# Side-chain swaps in a minibinder against a Corynebacterium protein

The target is the Activator of Hsp90 ATPase homologue 1/2-like C-terminal domain-containing protein from Corynebacterium.

Target sequence: MSQEPDFYDPTGEFEDAEGGPELVIEREFHQGASVIWGYLTDTKDLGRWHGEWSKEADSPEGHPCYLVDHVGRTKDVHIEVTEKVKPEYLRFEVSFANRPDAWMDLRLTDTPEGSELELRHGLAGLEDRAEFIGPLWEFLLDRLMAAVSGDDPDILEWESYYPNQADYYKLESNQ

Starting binder sequence: SELEKKVISSVEKYGSPEMTEEMKKLLEELKKGKITSSEKLRVHMIMFFVSFAANDKKILELAQEIVEKYKEKQ

In silico complex, binder last:
């Protein structure tokens, strides 16, 4: 009995680190790292999976600000690419008015079968939003995989990720 | 609806005029059953950002409530 591809099952895990909990999500691609790098950094290829660029998404090098790209502006959110090592590493830092700064990085590694992408997202000060951040990046990374493969990312349905995956990603605030 | 008014007023109070206009458009598409999956995510993303400006996680819950409300009408 065959089963449809399992794009909606959560794949990420939490890791404890010195700076707090971190979300880790990995994806494997048939294409090499340089190809995937283009989808992460080139505005045209970004539009295929990440969604429409915000008019105000003016990162220094045209990189997506995943928190700004979809909504335009709030004066209390600032996103910056703080490290870029083509074609293997990209780091974002996000300043929120009422929260500690957040960060996310993306690491690409060539493999014999193509490449591997590791997304890592710091969750210190964002623990009560992990149940949204997890499904968000599962969805976006699945859309990336679809775009890279020449499939239509819009076949994927956001409501199949959230709230369905929220309980899996719920990070308890037993503090 | 009451839920729609709550969503719009939250964006008006804690977001921007541009976010407010975008949310109104998105909610009209949602009510008509014309909204894409990416646009439903955009409803959640706006409310995610507004929840930080308001320092109120319950604002994010309103996004899910309104998406669920109109999902059943389709």
């Amino acid at each position: 009995m065959s089963q449809e591809p399992d794009f909606y099952d959560p794949t990420g895990e939490f890791e404890d680190a010195e700076g707090g909990p971190e979300l880790v999500i990995e994806r494997e691609f048939h294409q090499g790292a340089s190809v995937i790098w283009g989808y992460l950094t080139d505005t045209k290829d970004l539009g295929r999976w990440h969604g429409e660029w915000s008019k105000e998404a003016d990162s220094p090098e045209g990189h997506p600000c995943y928190l700004v790209d979809h909504v335009g502006r709030t004066k209390d959110v600032h996103i910056e690419v703080t490290e870029k090592v083509k074609p293997e590493y990209l780091r974002f830092e996000v300043s929120f008015a009422n929260r500690p700064d957040a960060w996310m990085d993306l690491r690409l590694t060539d493999t014999p079968e193509g490449s591997e992408l590791e997304l890592r997202h710091g969750l210190a000060g964002l623990e009560d939003r992990a149940e949204f951040i997890g499904p968000l990046w599962e969805f976006l990374l699945d859309r990336l995989m679809a775009a890279v493969s020449g499939d239509d990312p819009d076949i994927l349905e956001w409501e199949s990720y959230y709230p369905n995956q929220a309980d899996y990603y719920k990070l308890e605030s037993n503090q | 609806s009451e839920l729609e008014k709550k969503v719009i007023s939250s964006v008006e109070k804690y977001g921007s005029p541009e976010m407010t206009e975008e949310m109104k458009k998105l909610l009209e598409e949602l009510k008509k059953g014309k909204i894409t999956s990416s646009e439903k995510l955009r409803v959640h993303m706006i409310m995610f950002f507004v929840s930080f400006a308001a320092n109120d996680k319950k604002i994010l819950e309103l996004a899910q409530e309104i998406v669920e409300k109109y999902k059943e009408k389709q």

All structures and binding outcomes here are computed predictions, not experimental measurements.

## Round 1: p.Glu22Lys/p.Phe48Glu

The p.Glu22Lys/p.Phe48Glu variant's predicted affinity is maintained, and the starting design remains the parent sequence. In binder helix 3, Phe48 rests against the target's Arg129, Phe132 and Ile133. Glutamate loses Ile133 but forms a salt bridge with Arg129, while binder Lys22 in helix 2 gains a hydrogen bond to the backbone of target Asp69. These polar gains may offset the lost packing.

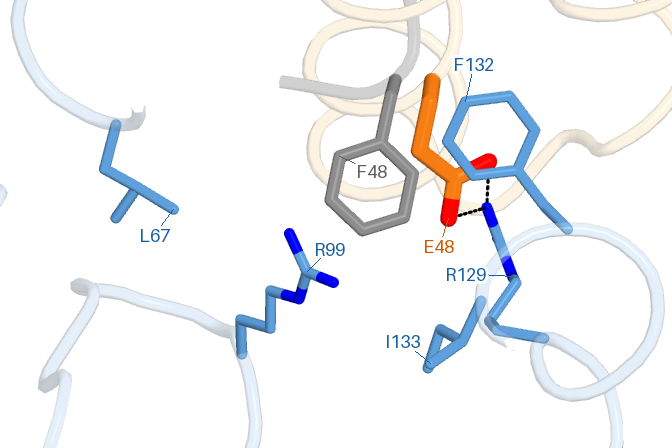
The p.Phe48Glu swap near target Arg129, Phe132 and Ile133, with the old side chain gray, the new one orange and target residues blue. Throughout, dashed lines are the polar contacts of just the one model drawn; only those that persist from model to model count as bonds in the text.

## Round 2: p.Met45Gln

For p.Met45Gln, the predicted binding verdict is unfavorable, so the parent sequence stands. Binder Met45 in helix 3 lies against the target's Leu67, His70, Val71, Phe132 and Leu136, whereas glutamine reaches only target Trp53. A polar amide probably suits this largely hydrophobic patch poorly.

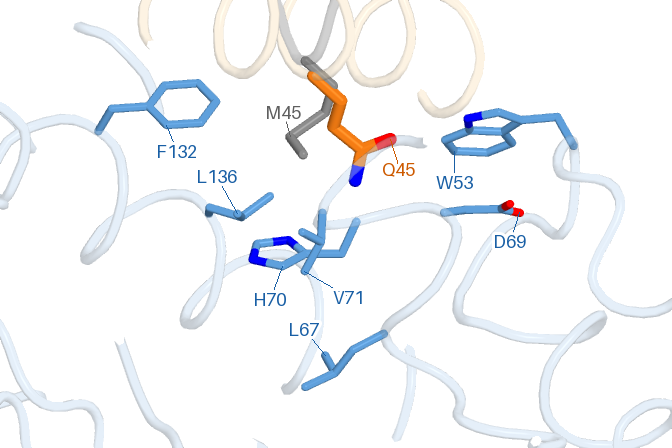
The p.Met45Gln swap with target Trp53, Leu67, His70, Val71, Phe132 and Leu136.

## Round 3: p.His44Asn

The p.His44Asn swap is expected to raise affinity, and this variant becomes the parent sequence. Binder His44 in helix 3 touches the target's Phe132 and Tyr162 and hydrogen-bonds to Trp158. Asparagine lies against Phe132 and Trp158, without that bond. Nearby, binder Leu41 and Arg42 both reach target Trp53, and Leu41 also meets Leu140, although a few contacts elsewhere lapse. The smaller side chain may let the helix settle more snugly.

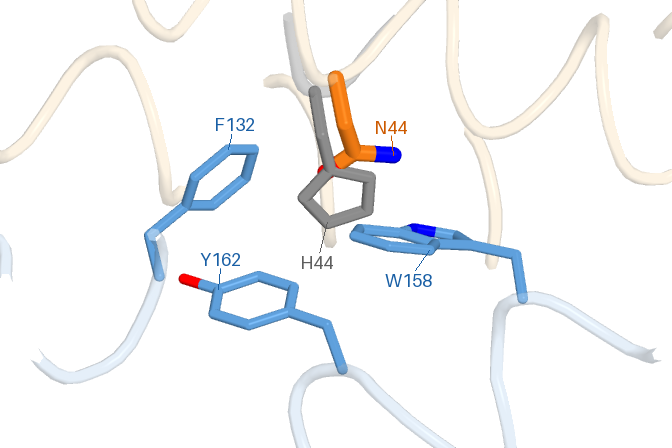
The p.His44Asn swap among target Phe132, Trp158 and Tyr162.

## Round 4: p.Asn55Asp/p.Gln64Pro

The prediction is that p.Asn55Asp/p.Gln64Pro leaves the binder holding the target more tightly, and both swaps join the parent sequence. Binder loop position 55 only grazes the target's Asn98 and Arg99, before and after. In binder helix 4, Gln64 touches target Pro163, and proline's nonpolar ring adds Tyr162. Binder Asn44 now also touches Tyr162 and hydrogen-bonds to Trp158. Better packing here is a plausible cause, but neither swap is tested alone.

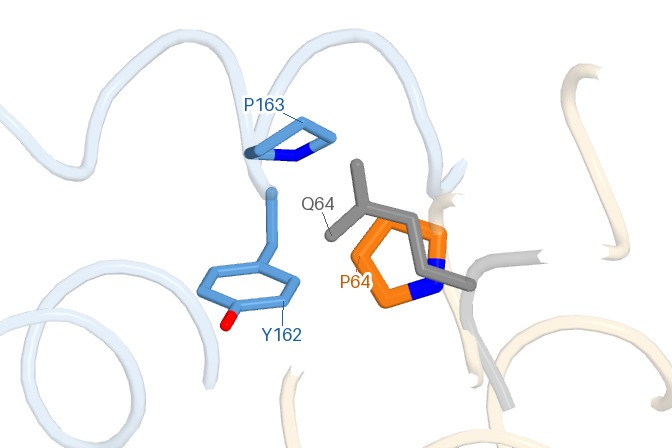
The p.Gln64Pro swap beside target Tyr162 and Pro163.

## Round 5: p.Phe49Ser

The computed outcome of p.Phe49Ser is an about equally stable complex, and the parent sequence is kept. Binder Phe49 in helix 3 covers the target's Tyr66, Val68, Val77 and Phe96, while serine merely brushes Val77. The contacts do not explain why losing so much costs so little.

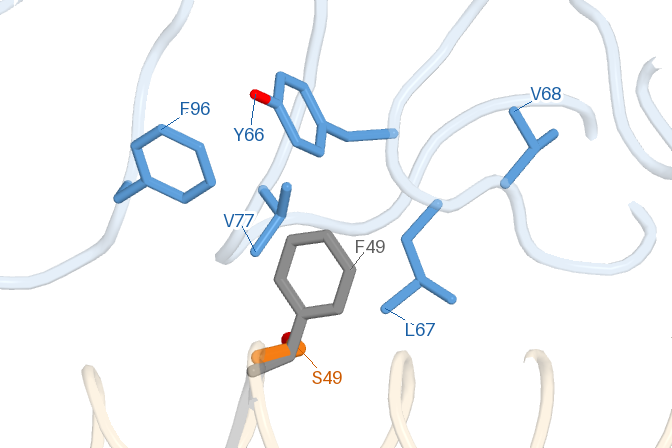
The p.Phe49Ser swap with target Tyr66, Val68, Val77 and Phe96.

## Round 6: p.Leu41Phe

The model estimates that p.Leu41Phe does not appreciably change binding, so leucine stays. Binder Leu41 in helix 3 nestles against the target's Leu136, Phe139 and Trp158. Phenylalanine keeps these and adds Leu140. The site seems to accept a larger hydrophobic group without rewarding it.

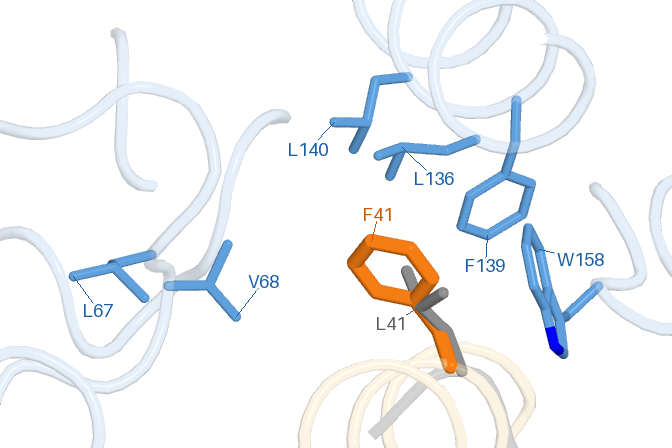
The p.Leu41Phe swap among target Leu136, Phe139, Leu140 and Trp158.

## Round 7: p.Lys57Ser

The p.Lys57Ser variant's predicted affinity decreases, and it is set aside. Binder Lys57 in helix 4 leans on target Arg129 and forms a salt bridge with target Glu131. Short, uncharged serine keeps only the Arg129 contact, so the missing charge pair is a likely cause.

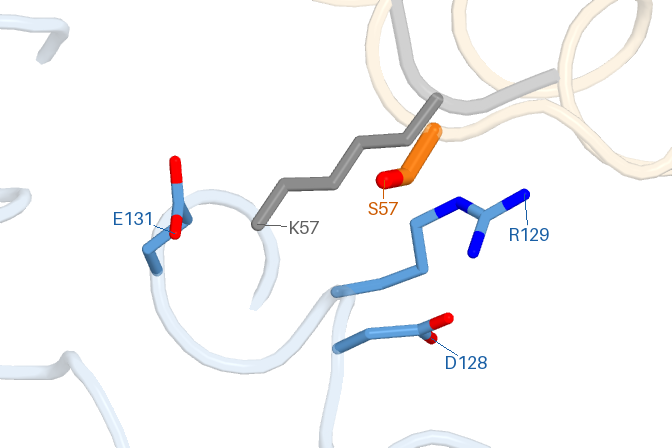
The p.Lys57Ser swap near target Asp128, Arg129 and Glu131.

## Round 8: p.Phe52Glu

Looking at p.Phe52Glu, the computed verdict on binding is unfavorable, and phenylalanine stays. Binder Phe52 in helix 3 sits among the target's loop residues Phe96, Ala97, Arg99, Leu126 and Arg129. Glutamate forms salt bridges with both arginines but lets go of Ala97 and Leu126, and binder Phe48 and Phe49 lose some packing too. Charge pairing apparently cannot replace nonpolar bulk here.

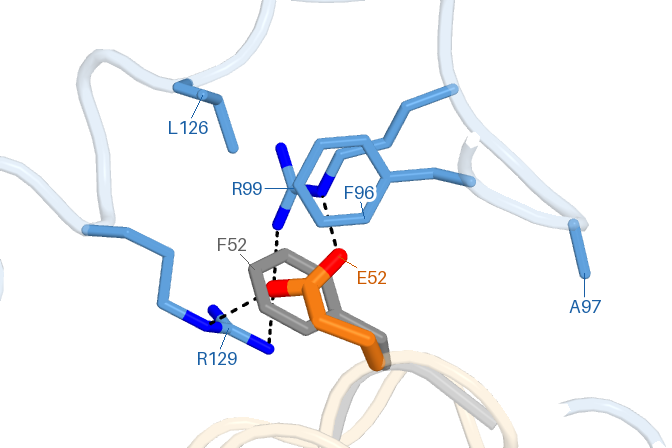
The p.Phe52Glu swap with target Phe96, Ala97, Arg99, Leu126 and Arg129.

## Round 9: p.Phe48Arg

The p.Phe48Arg swap is expected to lower affinity sharply and is dropped. In the parent sequence, binder Phe48 now contacts the target's Tyr66, Phe96, Arg129, Phe132 and Ile133. The variant has no reliable modelled placement, so its contacts are unknown. A positive charge beside target Arg129 may be the problem, which would fit the tolerance of glutamate in round 1.

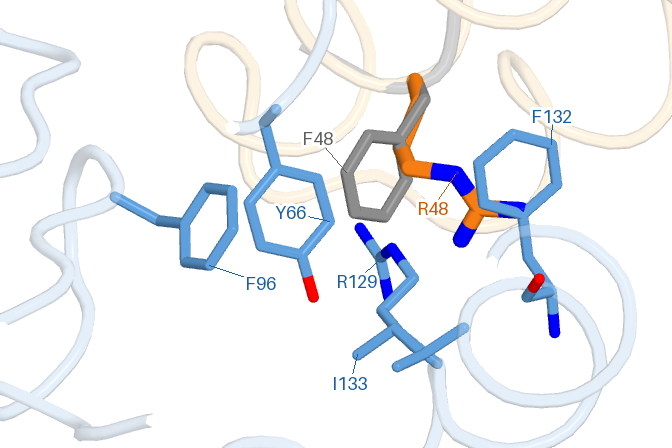
The p.Phe48Arg variant laid onto the parent's pose, with target Tyr66, Phe96, Arg129, Phe132 and Ile133.

## Round 10: p.Phe52Met/p.Leu60Val

By prediction, p.Phe52Met/p.Leu60Val leaves the binder attached about as tightly, and the parent sequence stands. Binder Met52 keeps the target's Phe96, Arg99 and Arg129, while Val60 in binder helix 4 touches target Phe132 as leucine does. Methionine gives up Ala97 and Leu126 just as glutamate does, suggesting that nonpolar character at position 52 matters more than those particular contacts.

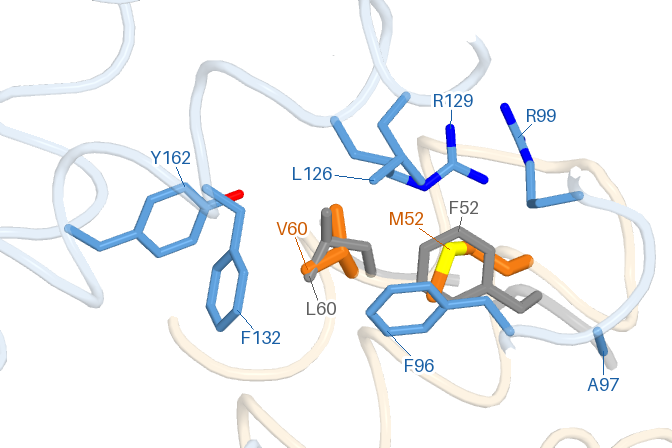
The p.Phe52Met/p.Leu60Val swaps with target Phe96, Arg99, Arg129 and Phe132.

## Round 11: p.Arg42Ser/p.Phe48Ala

The predicted outcome of p.Arg42Ser/p.Phe48Ala is a destabilized complex, so neither swap is kept. In helix 3, binder position 42 trades packing on target Trp53 for a hydrogen bond to target His70. Binder Ala48 retains only Phe132 of the ring's target partners. Unlike glutamate, alanine offers no salt bridge in return, though either swap could be responsible.

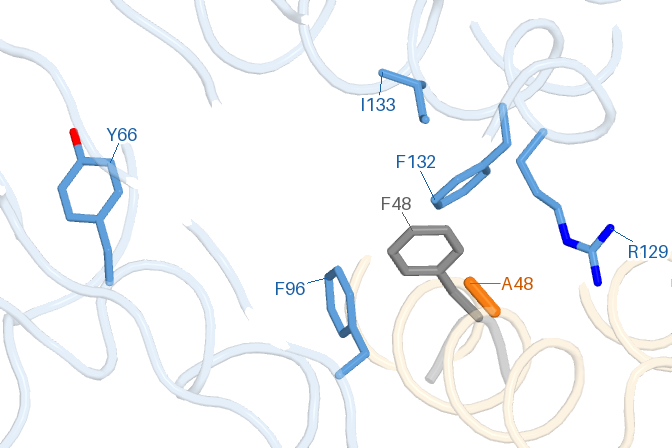
The p.Phe48Ala swap with target Tyr66, Phe96, Arg129, Phe132 and Ile133.

## Round 12: p.Asn44Asp/p.Phe49Trp

The model estimates that p.Asn44Asp/p.Phe49Trp diminishes binding, and the parent sequence is retained. Binder Asp44 still hydrogen-bonds to target Trp158 but no longer packs against it, and binder Trp49 keeps only target Phe96. The binder shifts, separating its Leu41 from target Leu136. The cause could be a new charge among aromatic rings, an oversized side chain at position 49, or both.

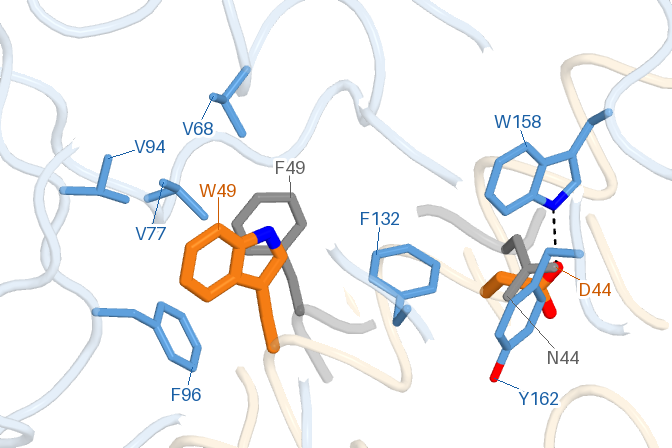
The p.Asn44Asp/p.Phe49Trp swaps with target Val68, Val77, Phe96, Phe132, Trp158 and Tyr162.

## Round 13: p.Asp55Glu/p.Pro64Leu

The p.Asp55Glu/p.Pro64Leu variant's computed affinity decreases, and it is not carried forward. The longer binder Glu55 gains a hydrogen bond to target Asn98, and binder Leu64 keeps proline's partners, Tyr162 and Pro163. Binder Asn44 loses its bond to target Trp158 and its contact with Tyr162. That may contribute, but the contacts give no clear explanation.

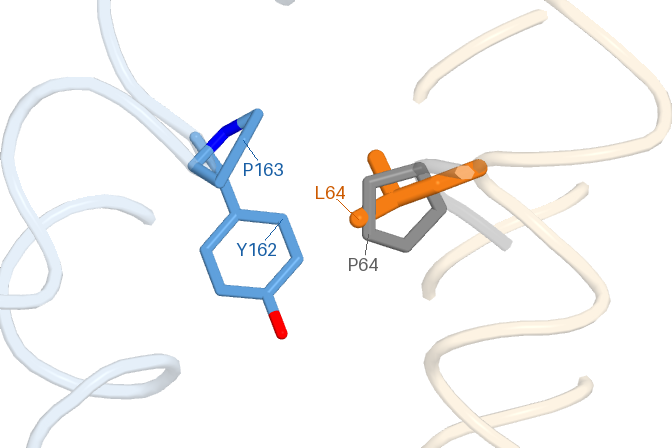
The p.Pro64Leu swap beside target Tyr162 and Pro163.

## Round 14: p.Lys40Glu/p.Leu41Met

For p.Lys40Glu/p.Leu41Met, the predicted binding verdict is neutral, so the parent sequence stays. Reversing the charge at binder position 40 in helix 3 removes a salt bridge with target Glu159. Binder Met41 keeps leucine's hydrophobic partners and adds target Trp53, which may compensate. Binder Asn44 loses the same contacts as in round 13, so that loss need not weaken predicted binding.

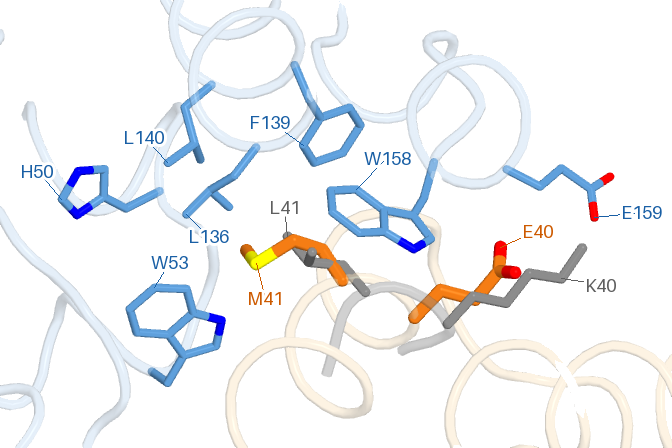
The p.Lys40Glu/p.Leu41Met swaps with target Trp53, Leu136, Phe139, Trp158 and Glu159.

## Round 15: p.Ala53Asn

The p.Ala53Asn swap is expected to reduce affinity greatly and is discarded. Binder Ala53 in helix 3 hydrogen-bonds through its backbone to target Asn98. The variant cannot be placed with confidence. Perhaps this close approach leaves no room for a larger, polar side chain.

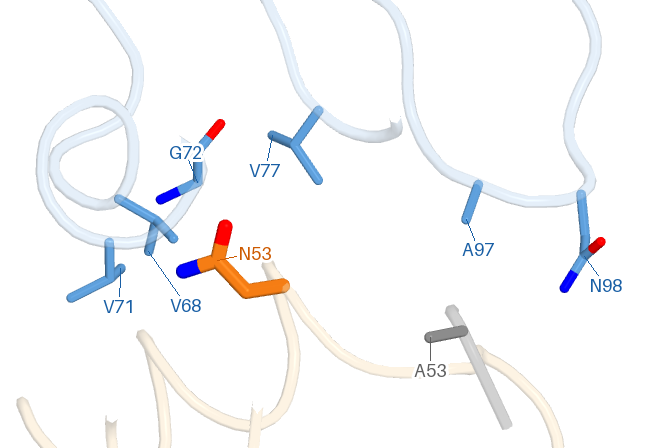
The p.Ala53Asn variant laid onto the parent's pose, with target Val68, Val77, Ala97 and Asn98.

## Round 16: p.Ser51Glu

In the prediction, p.Ser51Glu leaves the binder holding the target far less tightly, so serine stays. Binder Ser51 in helix 3 hydrogen-bonds to target Arg129 through both backbone and side chain. No dependable arrangement emerges for the variant. Although its charge complements arginine, glutamate may be too long for this spot.

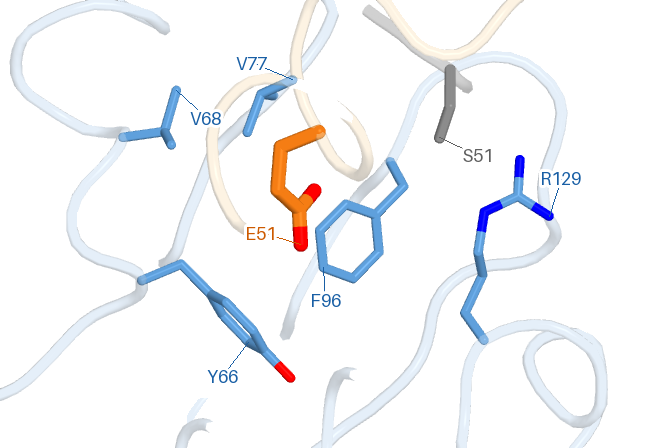
The p.Ser51Glu variant laid onto the parent's pose, with target Tyr66, Phe96 and Arg129.

## Round 17: p.Leu41Asn

The computed outcome of p.Leu41Asn is a strongly destabilized complex, and the parent sequence stands. Binder Asn41 keeps target Phe139 and hydrogen-bonds to the Trp158 backbone, but loses packing on Leu136 and Trp158. The binder shifts, and its Ser37 loses hydrogen bonds to the backbone of target Leu156 and Trp158. Since phenylalanine and methionine are tolerated, position 41 seems to need a hydrophobic side chain.

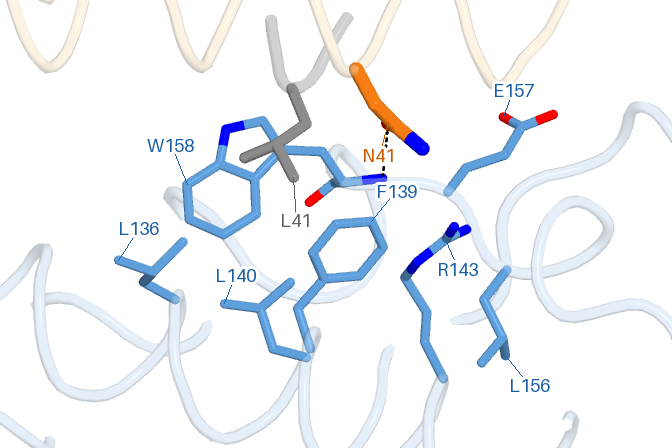
The p.Leu41Asn swap among target Leu136, Phe139, Leu156 and Trp158.

## The resulting design

The best design comes from round 4 and carries p.His44Asn/p.Asn55Asp/p.Gln64Pro. It has a confidently modelled interface and is predicted to bind far better than the starting design.

Final binder sequence: SELEKKVISSVEKYGSPEMTEEMKKLLEELKKGKITSSEKLRVNMIMFFVSFAADDKKILELAPEIVEKYKEKQ

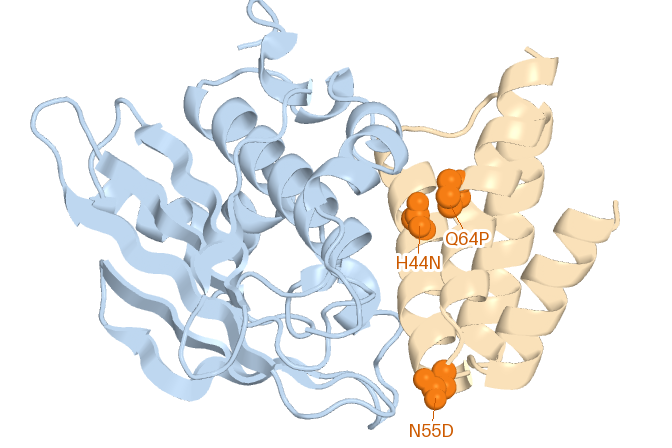
The whole final complex, with the target pale blue, the binder pale orange and side chains that differ from the start as orange spheres.

## What this target wants

The predictions favor a binder whose helix 3 carries the interface with nonpolar side chains: leucine, phenylalanine or methionine at 41 against the target's Leu136, Phe139 and Trp158, methionine at 45 against Leu67 and Phe132, and phenylalanine or perhaps methionine at 52 against Phe96 and Arg99. Binder position 48 does well with phenylalanine, although glutamate paired with target Arg129 is tolerated in one double swap. Position 49 can shrink to serine at little predicted cost.

Around this core, the predictions favor binder Asn44 over histidine, small residues at 51 and 53, and Lys57 facing target Glu131. Binder Asp55 and Pro64 are supported only as a pair.

They disfavor polar replacements at binder positions 41, 45 and 52, arginine at 48, and larger side chains at 51 and 53. A new hydrogen bond or salt bridge generally does not improve predicted binding when it comes at the expense of hydrophobic packing.